Q: The target is a bacterial glutathione peroxidase: MTRVYDFEAQTIQGKTVSLKEFEGKAMLIVNTASACGFTPQFAGLEDLHKEYGDRGLVVLGFPCNQFGAQDSGSNDEISSFCQLNYGVSFPMMAKIEVNGSDAHPLYQWLVKEAPGLLGTKAIKWNFTKFLIGKDGQVLKRYAPTDTPASLAKDIEAALA

The starting design is a 94-residue minibinder: MKKIYEFNADESLENDELEQEFYKILDEILKEAAKYEEFKATIKYGDKEKNRFLAKLKAIKLSKIKTFIIKGKKYKQKVILTDDKIELKIKEIN

Co-folded model of the target and the binder:
């Protein structure tokens, strides 16, 4: 059975990392954009990182330009935006595609494991979230309108 | 400030595409709201059954968001749903 640990990704600095490095931790995987009306959620994601990081939560941000062309900058520009505007200290990954034939393999797997509430699989907009349990299985998918703070109860359960 | 947005998506769109069109409107509203201390957005969605159904589901989700932060400023939000529109009232509270 495929688990999150079967995948690798590049950091925003260009280093390839295996997600197996996070084995035993819960993970929150989020596609992001720097020019989106939902960018205030970076602060909420940072709050989750600070509250739960020492308790075994890893937050991973994946920049994506597929929704409104709202993250067209270079990886360096995206990294600077997140740090300067929201003090982001959780890992940011290199920009990827999340829908279509060129979607990153991780996202092809995520949407298959946790389709949307209406049975639709495609990522709908920026700041769609996936919670991964400590066993590497997808626990739940969250819509752009589900704020990071609203996930706290589910995160507590995943860390239990 | 008050602005009107139209959710007149073609009913032939697949559910994924219809949801993406709604999120595009919401994204525009949030960007515009950040420019003002008070902002009222009205989303008109007409009488098409599929569009009305989706709008009602999204309004329920939106009504759970009471506060949010844009560029360091805190806002509160109130959602009012009727048969043909959603009203978002957004006000800075810091």
């Amino acid at each position: 059975m495929t688990r999150v640990y079967d995948f690798e990704a590049q950091t925003i600095q260009g280093k390839t990392v295996s997600l197996k490095e996070f084995e035993g931790k819960a993970m929150l995987i989020v596609n992001t954009a720097s020019a989106c009306g939902f960018t205030p959620q970076f602060a909420g994601l940072e709050d989750l990182h600070k509250e739960y990081g020492d308790r075994g939560l890893v937050v991973l941000g994946f920049p994506c330009n597929q929704f409104g062309a709202q993250d067209s900058g270079s990886n360096d520009e995206i990294s600077s935006f997140c740090q300067l505007n929201y003090g982001v200290s959780f890992p940011m990954m290199a920009k990827i595609e999340v829908n279509g034939s060129d979607a990153h393999p991780l996202y092809q797997w995520l949407v298959k494991e946790a389709p949307g509430l209406l049975g639709t699989k495609a990522i709908k907009w920026n700041f769609t979230k996936f919670l991964i349990g400590k066993d590497g299985q997808v626990l739940k998918r969250y819509a752009p309108t589900d704020t990071p703070a609203s996930l706290a109860k589910d995160i507590e359960a995943a860390l239990a | 400030m008050k602005k009107i947005y139209e959710f007149n998506a073609d009913e032939s769109l697949e559910n994924d595409e219809l949801e993406q069109e709604f999120y595009k409107i919401l994204d525009e509203i949030l960007k515009e709201a950040a420019k003002y201390e008070e902002f009222k957005a009205t989303i008109k969605y007409g009488d098409k059954e599929k569009n009305r159904f989706l709008a009602k589901l999204k309004a329920i989700k939106l009504s759970k968001i009471k506060t949010f932060i844009i560029k360091g400023k805190k806002y509160k939000q109130k959602v009012i749903l009727t048969d043909d529109k959603i009203e978002l009232k957004i006000k800075e509270i810091n």

How does it sit on the target?

A: Every structure and binding outcome here comes from computation rather than experiment. The binder's first helix makes most of the contacts. Its Asp16 and Glu19 form salt bridges with target Lys124, Tyr23 and Lys24 lie against target Trp125, and Leu26 and Leu30 meet target Phe38. Binder Gln20, Asp27 and Lys31 hydrogen-bond to the backbone of target loops. Farther along, binder Lys61 pairs with target Asp146, while Ile65 and Ile70 rest on target Thr145 and Pro40, respectively.

Q: Would a binder with lysine in place of both Asp16 and Glu19 bind less well than the start?

A: Yes, far less well, by prediction. Both acids pair with target Lys124 in the starting design, and the variant has no reliable placement. Putting two positive charges beside that lysine probably turns attraction into repulsion.

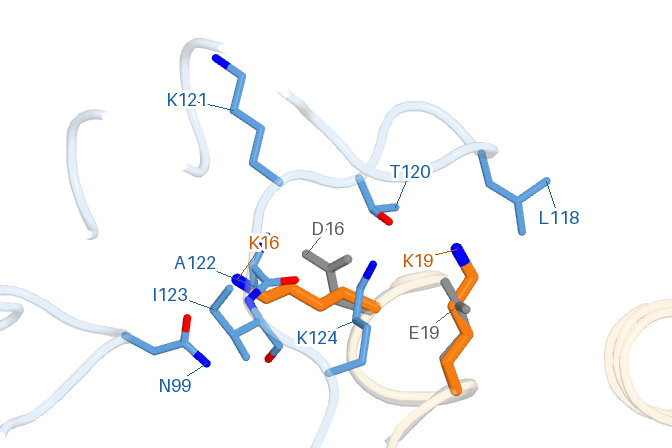
Lysines in place of Asp16 and Glu19, overlaid on the earlier pose near target Thr120 and Lys124, with old side chains gray, new ones orange and target residues blue. Dashes in these pictures mark polar contacts in a single prediction; the description keeps to bonds found in a majority of the models.

Q: Say we put asparagine in place of Asp16 and phenylalanine in place of Leu62. Gain, loss, or no real change?

A: A large predicted loss, with no trustworthy pose. Asparagine keeps roughly the shape of Asp16 but lacks the charge for its salt bridge to target Lys124. That may be the cause, though phenylalanine also adds bulk where Leu62 only grazes target Thr145.

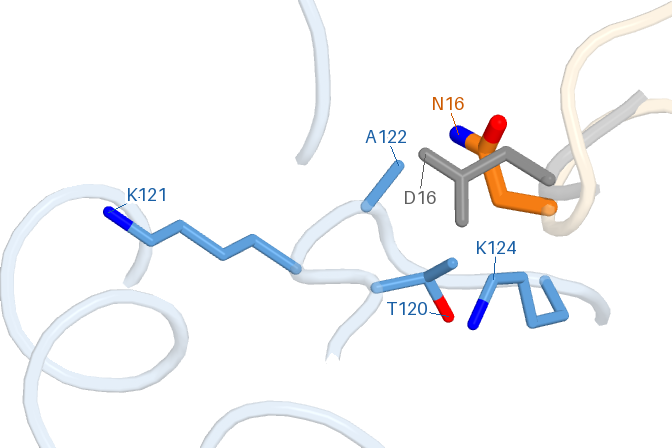
Asparagine in place of Asp16, overlaid on the earlier pose beside target Thr120 and Lys124.

Q: Might phenylalanine in place of Glu19, with methionine in place of Leu30, bind more poorly?

A: Yes, much poorer binding is expected, and the binder's position becomes uncertain. Phenylalanine cannot form the salt bridge to target Lys124, and flexible methionine may fit target Gly37 and Phe38 less snugly than leucine.

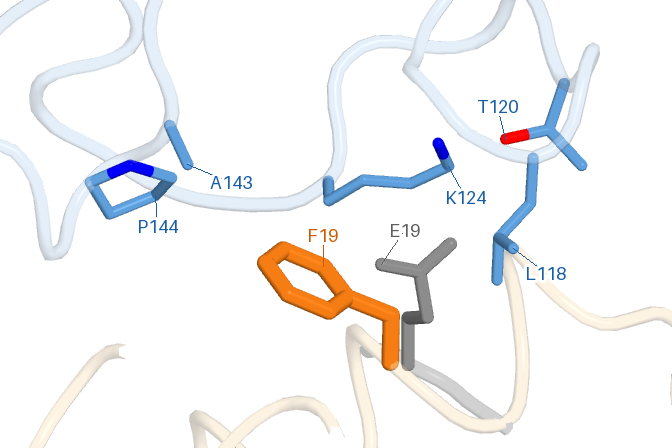
Phenylalanine in place of Glu19, superimposed on the earlier pose near target Leu118 and Lys124.

Q: Is a variant with glycine in place of Asp16 and phenylalanine in place of Leu57 predicted to be the better binder?

A: No, predicted far worse, without a dependable pose. Glycine removes the side chain that bonds to target Thr120 and Lys124, and it tends to loosen helices. Leu57 only brushes target Leu118, so I suspect the glycine more.

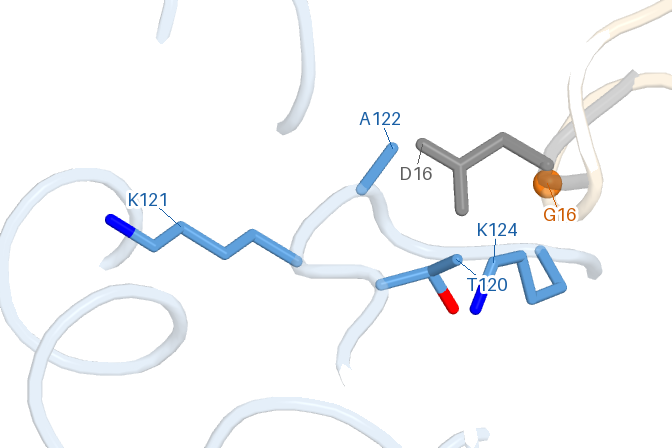
Glycine in place of Asp16, set on the earlier pose by target Thr120 and Lys124.

Q: Would I regret ordering isoleucine in place of Leu26 with valine in place of Lys71?

A: Probably; predicted binding gets much worse, and no clear placement emerges. Leu26 rests against target Phe38, and isoleucine, which branches nearer the backbone, may spoil that fit. Lys71 hardly reaches target Tyr86, so its contacts explain little.

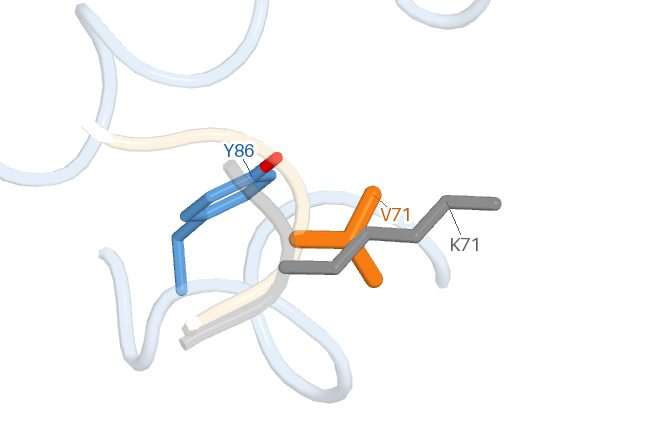
Valine in place of Lys71, overlaid on the earlier pose near target Tyr86.

Q: Would phenylalanine in place of Leu62, with glutamate in place of Lys71, bind less well than the start?

A: Yes, it is modelled to bind less well. The original residues only skim target Thr145 and Tyr86, and the variant's pose is unreliable, so the contacts leave this loss unexplained.

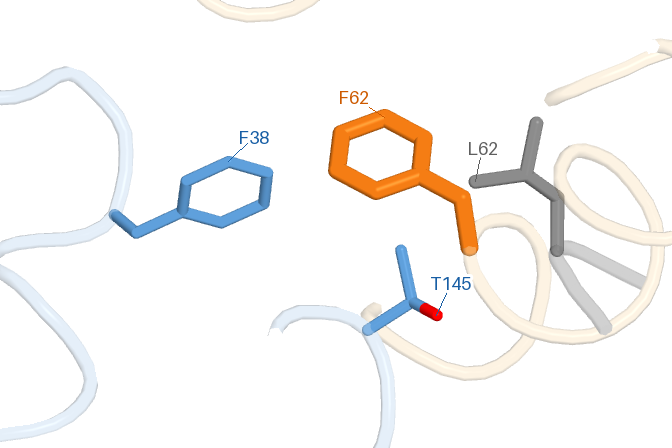
Phenylalanine in place of Leu62, with target Phe38 and Thr145.

Q: Suppose we put threonine in place of Leu30 and serine in place of Ile65. Gain, loss, or neither?

A: A large computed loss, with no settled pose. Leu30 covers target Gly37 and Phe38, while Ile65 lies on target Thr145 and Thr147. Smaller, polar side chains plausibly give up packing at both patches.

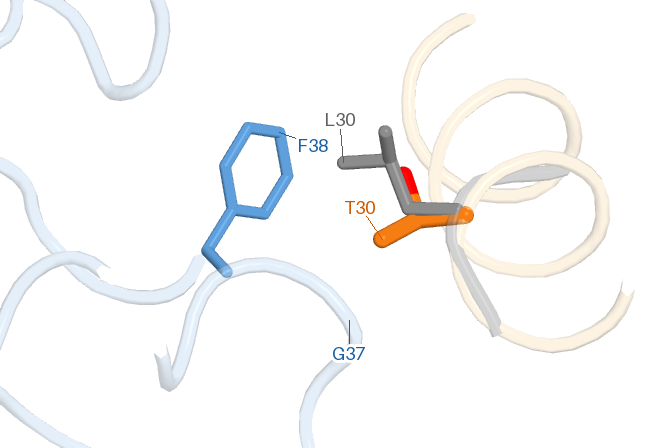
Threonine in place of Leu30, superimposed on the earlier pose at target Gly37 and Phe38.

Q: Might glutamine in place of Lys31, with glycine in place of Lys71, be expected to bind more poorly?

A: No; it is expected to bind better, and becomes the best design so far. Gln31 stays against target Cys36 but loses lysine's hydrogen bond to the backbone of target Ala35. Gly71 trades a glancing contact with target Tyr86 for one with Pro40. Neither change clearly explains the gain, and both mutations carry forward.

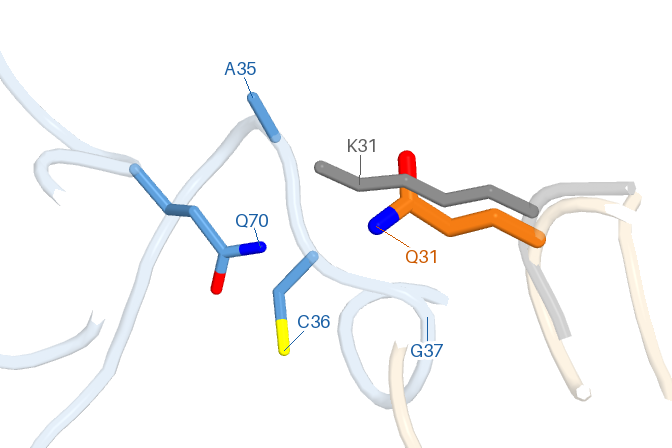
Glutamine in place of Lys31, beside target Ala35, Cys36 and Gly37.

Q: On that background, is methionine in place of Asp27, with arginine in place of Ile69, predicted to bind better?

A: No, predicted far worse, and it cannot be placed with confidence. In the best design so far, Asp27 hydrogen-bonds to the target's Gln70, Trp125 and Gly37 backbone. Methionine cannot reproduce that network, which seems the likelier cause, since Ile69 scarcely meets target Pro40.

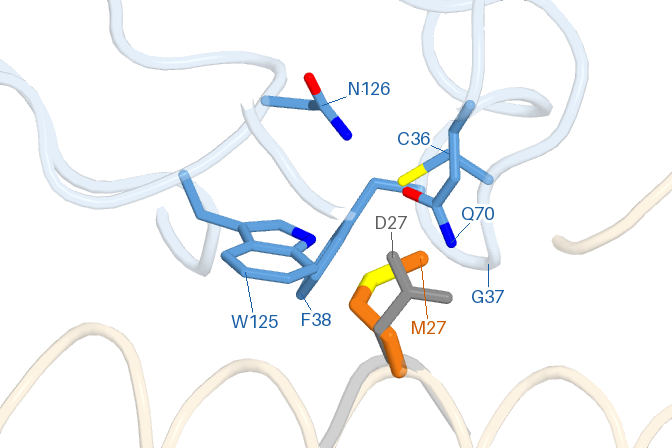
Methionine in place of Asp27, set on the earlier pose among target Gly37, Gln70 and Trp125.

Q: Is tryptophan in place of Asn15, with tyrosine in place of Phe53, something I'd regret ordering?

A: Probably; modelled binding gets far worse, and the pose is uncertain. Asn15 only grazes target Thr120, and Phe53 has no consistent target contact. The mutations add bulk and a hydroxyl group, but the contacts don't reveal what causes the loss.

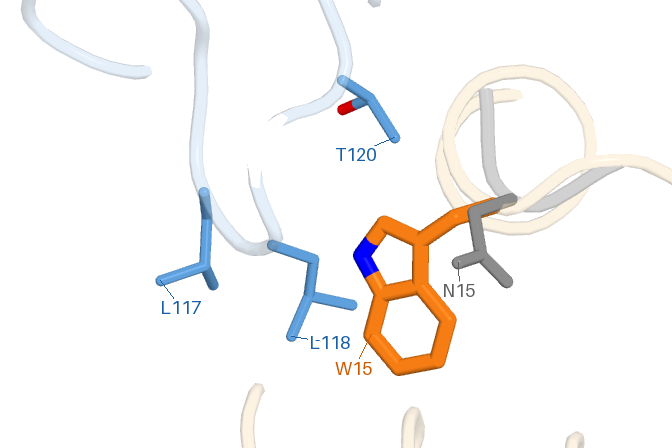
Tryptophan in place of Asn15, overlaid on the earlier pose near target Leu117, Leu118 and Thr120.

Q: Would tyrosine in place of Glu19, with valine in place of Ile70, bind less well than the best design so far?

A: Yes, less well in the prediction. Tyr19 lies against target Thr120 and Lys124, but the salt bridge is gone, which may be the main cost. Binder Asp16 also shifts a hydrogen bond from target Thr120 to the Lys121 backbone. Binder Val70, like isoleucine here, just brushes target Pro40.

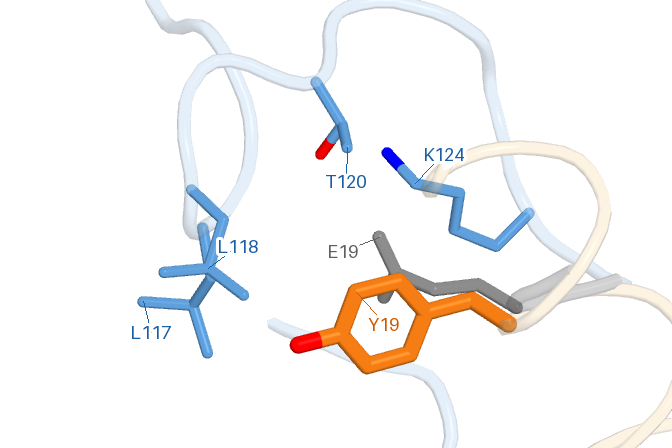
Tyrosine in place of Glu19, beside target Thr120 and Lys124.

Q: Say we engineer leucine in place of Lys58 and asparagine in place of Lys61. Gain, loss, or no real change?

A: No real change is predicted, so neither is kept. Asn61 gives up the salt bridge to target Asp146, and position 58 still has no lasting target contact. Binder Leu57 and Ile65 gain packing with target Leu117 and Thr147, respectively. Either that compensates or the bridge contributes little.

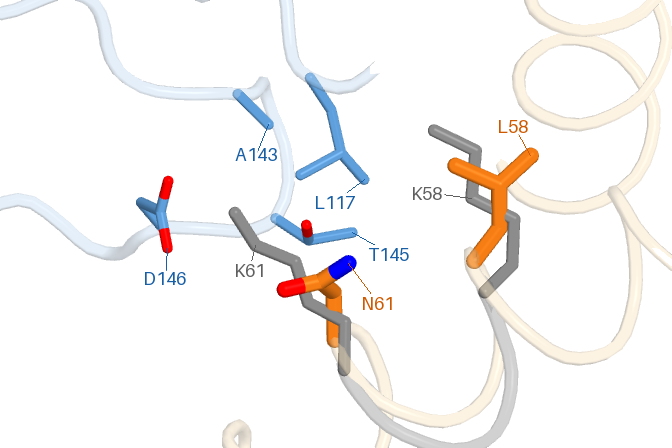
Asparagine in place of Lys61 and leucine in place of Lys58, with target Leu117, Thr145 and Asp146.

Q: Might isoleucine in place of Leu57, with methionine in place of Ile69, bind more poorly?

A: No; predicted binding is similar, and the best design so far stands. Ile57 skims target Leu117 and Leu118, and Met69 skims target Pro40. The old contacts are just as light, which may be why these hydrophobic swaps matter little.

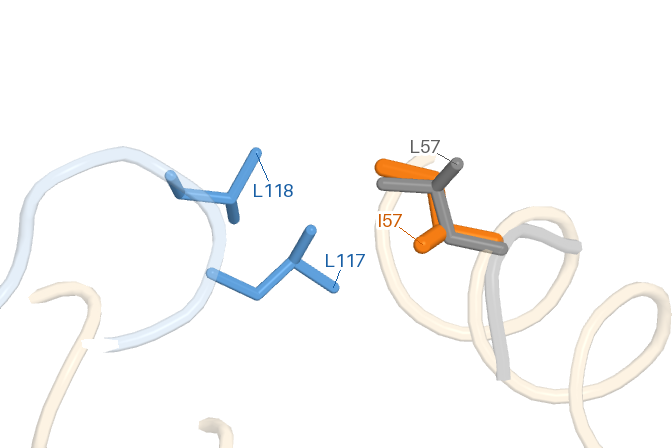
Isoleucine in place of Leu57, near target Leu117 and Leu118.

Q: Is tryptophan in place of Asn15, with methionine in place of Lys58, predicted to make the better binder?

A: Yes, predicted far better, and both mutations carry forward. Where asparagine hardly reaches the target, Trp15 settles against target Leu118, and Met58 now lightly touches target Leu117. Binder Glu19, Tyr23 and Phe53 gain packing with target Leu117, Phe38 and Leu118, respectively. Covering the two target leucines plausibly drives the gain. Yet the same tryptophan fares badly in the step with tyrosine in place of Phe53, so its partners seem to matter, and neither mutation earns sole credit.

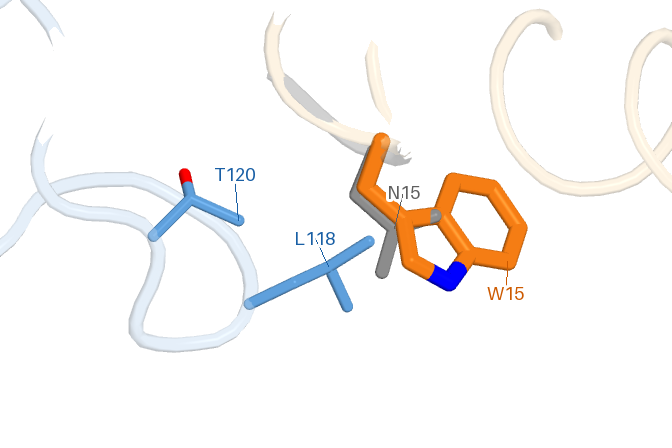
Tryptophan in place of Asn15, beside target Leu118 and Thr120.

Q: From there, would I regret ordering isoleucine in place of Leu30 and alanine in place of Leu54?

A: Probably; computed binding gets much worse. Ile30 still meets target Gly37 and Phe38, but binder Asp27 loses its packing against target Cys36. Ala54 drops a faint contact with target Leu117, which binder Leu57 now rests against. These small shifts don't readily explain so large a loss; the binder's own packing may suffer.

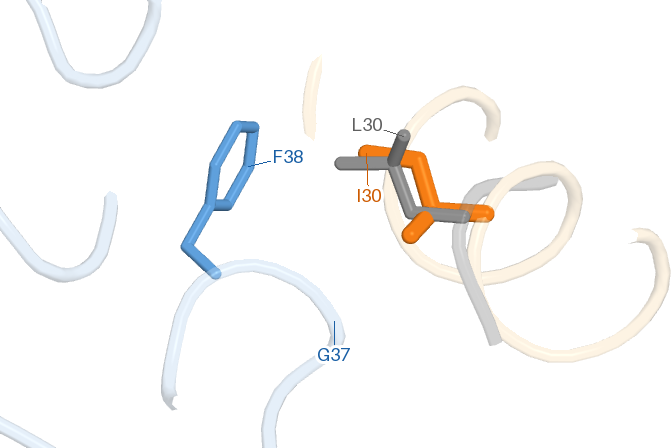
Isoleucine in place of Leu30, at target Gly37 and Phe38.

Q: Would isoleucine in place of Glu19, with tryptophan in place of Leu26, bind less well than the best design so far?

A: Yes, it is predicted to bind far less well. Ile19 still lies against target Leu117 and Lys124 but forms no salt bridge. Trp26 keeps contact with target Phe38 and reaches Thr145, while binder Asp16 gains a hydrogen bond to the backbone of target Ala122. The lost charge or the ring's bulk apparently outweighs the added contacts.

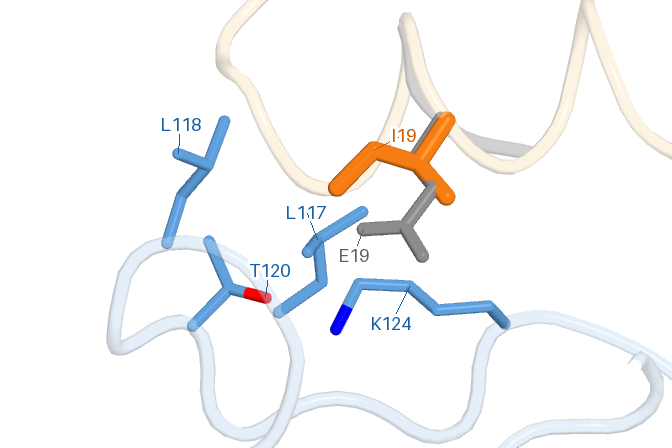
Isoleucine in place of Glu19, near target Leu117 and Lys124.

Q: Say we put asparagine in place of Lys24 and tyrosine in place of Ile65. Gain, loss, or neither?

A: A large predicted loss, leaving no credible pose. Asparagine may be too short to lie along target Trp125 as lysine does, and tyrosine may fit poorly where isoleucine meets target Thr145.

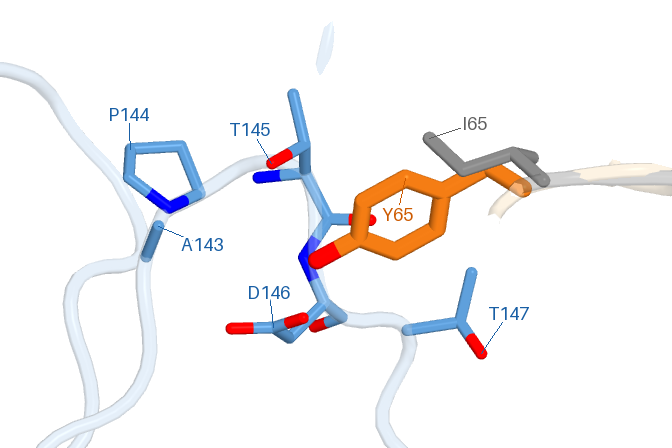
Tyrosine in place of Ile65, superimposed on the earlier pose near target Thr145, Asp146 and Thr147.

Q: Which design comes out best overall?

A: The one with tryptophan in place of Asn15, glutamine in place of Lys31, methionine in place of Lys58 and glycine in place of Lys71. It is predicted to bind far better than the start, with a confidently modelled interface.

Its sequence is: MKKIYEFNADESLEWDELEQEFYKILDEILQEAAKYEEFKATIKYGDKEKNRFLAKLMAIKLSKIKTFIIGGKKYKQKVILTDDKIELKIKEIN

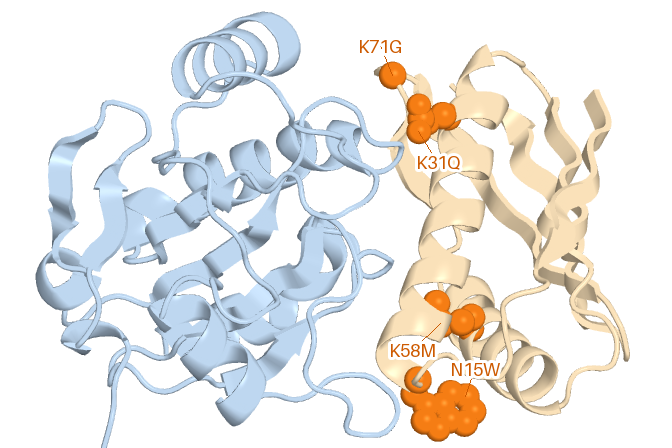
The whole final complex, with the target pale blue, the binder pale orange and side chains that differ from the start as orange spheres.

Q: What does this target want from a binder?

A: The predictions favor a helix with acids at 16 and 19 facing target Lys124, and leucines at 26 and 30 against target Phe38. They also favor aspartate at 27, hydrogen-bonding to target Gly37, Gln70 and Trp125. Binder Gln20 and Tyr23, though never varied, add a backbone hydrogen bond and broad aromatic packing. Around that core, binder Trp15, Phe53 and Leu57 cover target Leu118, while Lys24, Gln31 and Ile65 meet target Trp125, Cys36 and Thr145, respectively.

Because the mutations come in pairs, lessons about single positions are inferences. Still, the predictions argue against removing any of the three acids, reshaping binder Leu26 or Leu30 even conservatively, or putting serine or tyrosine in place of Ile65. Binder positions 58 and 61 look more forgiving.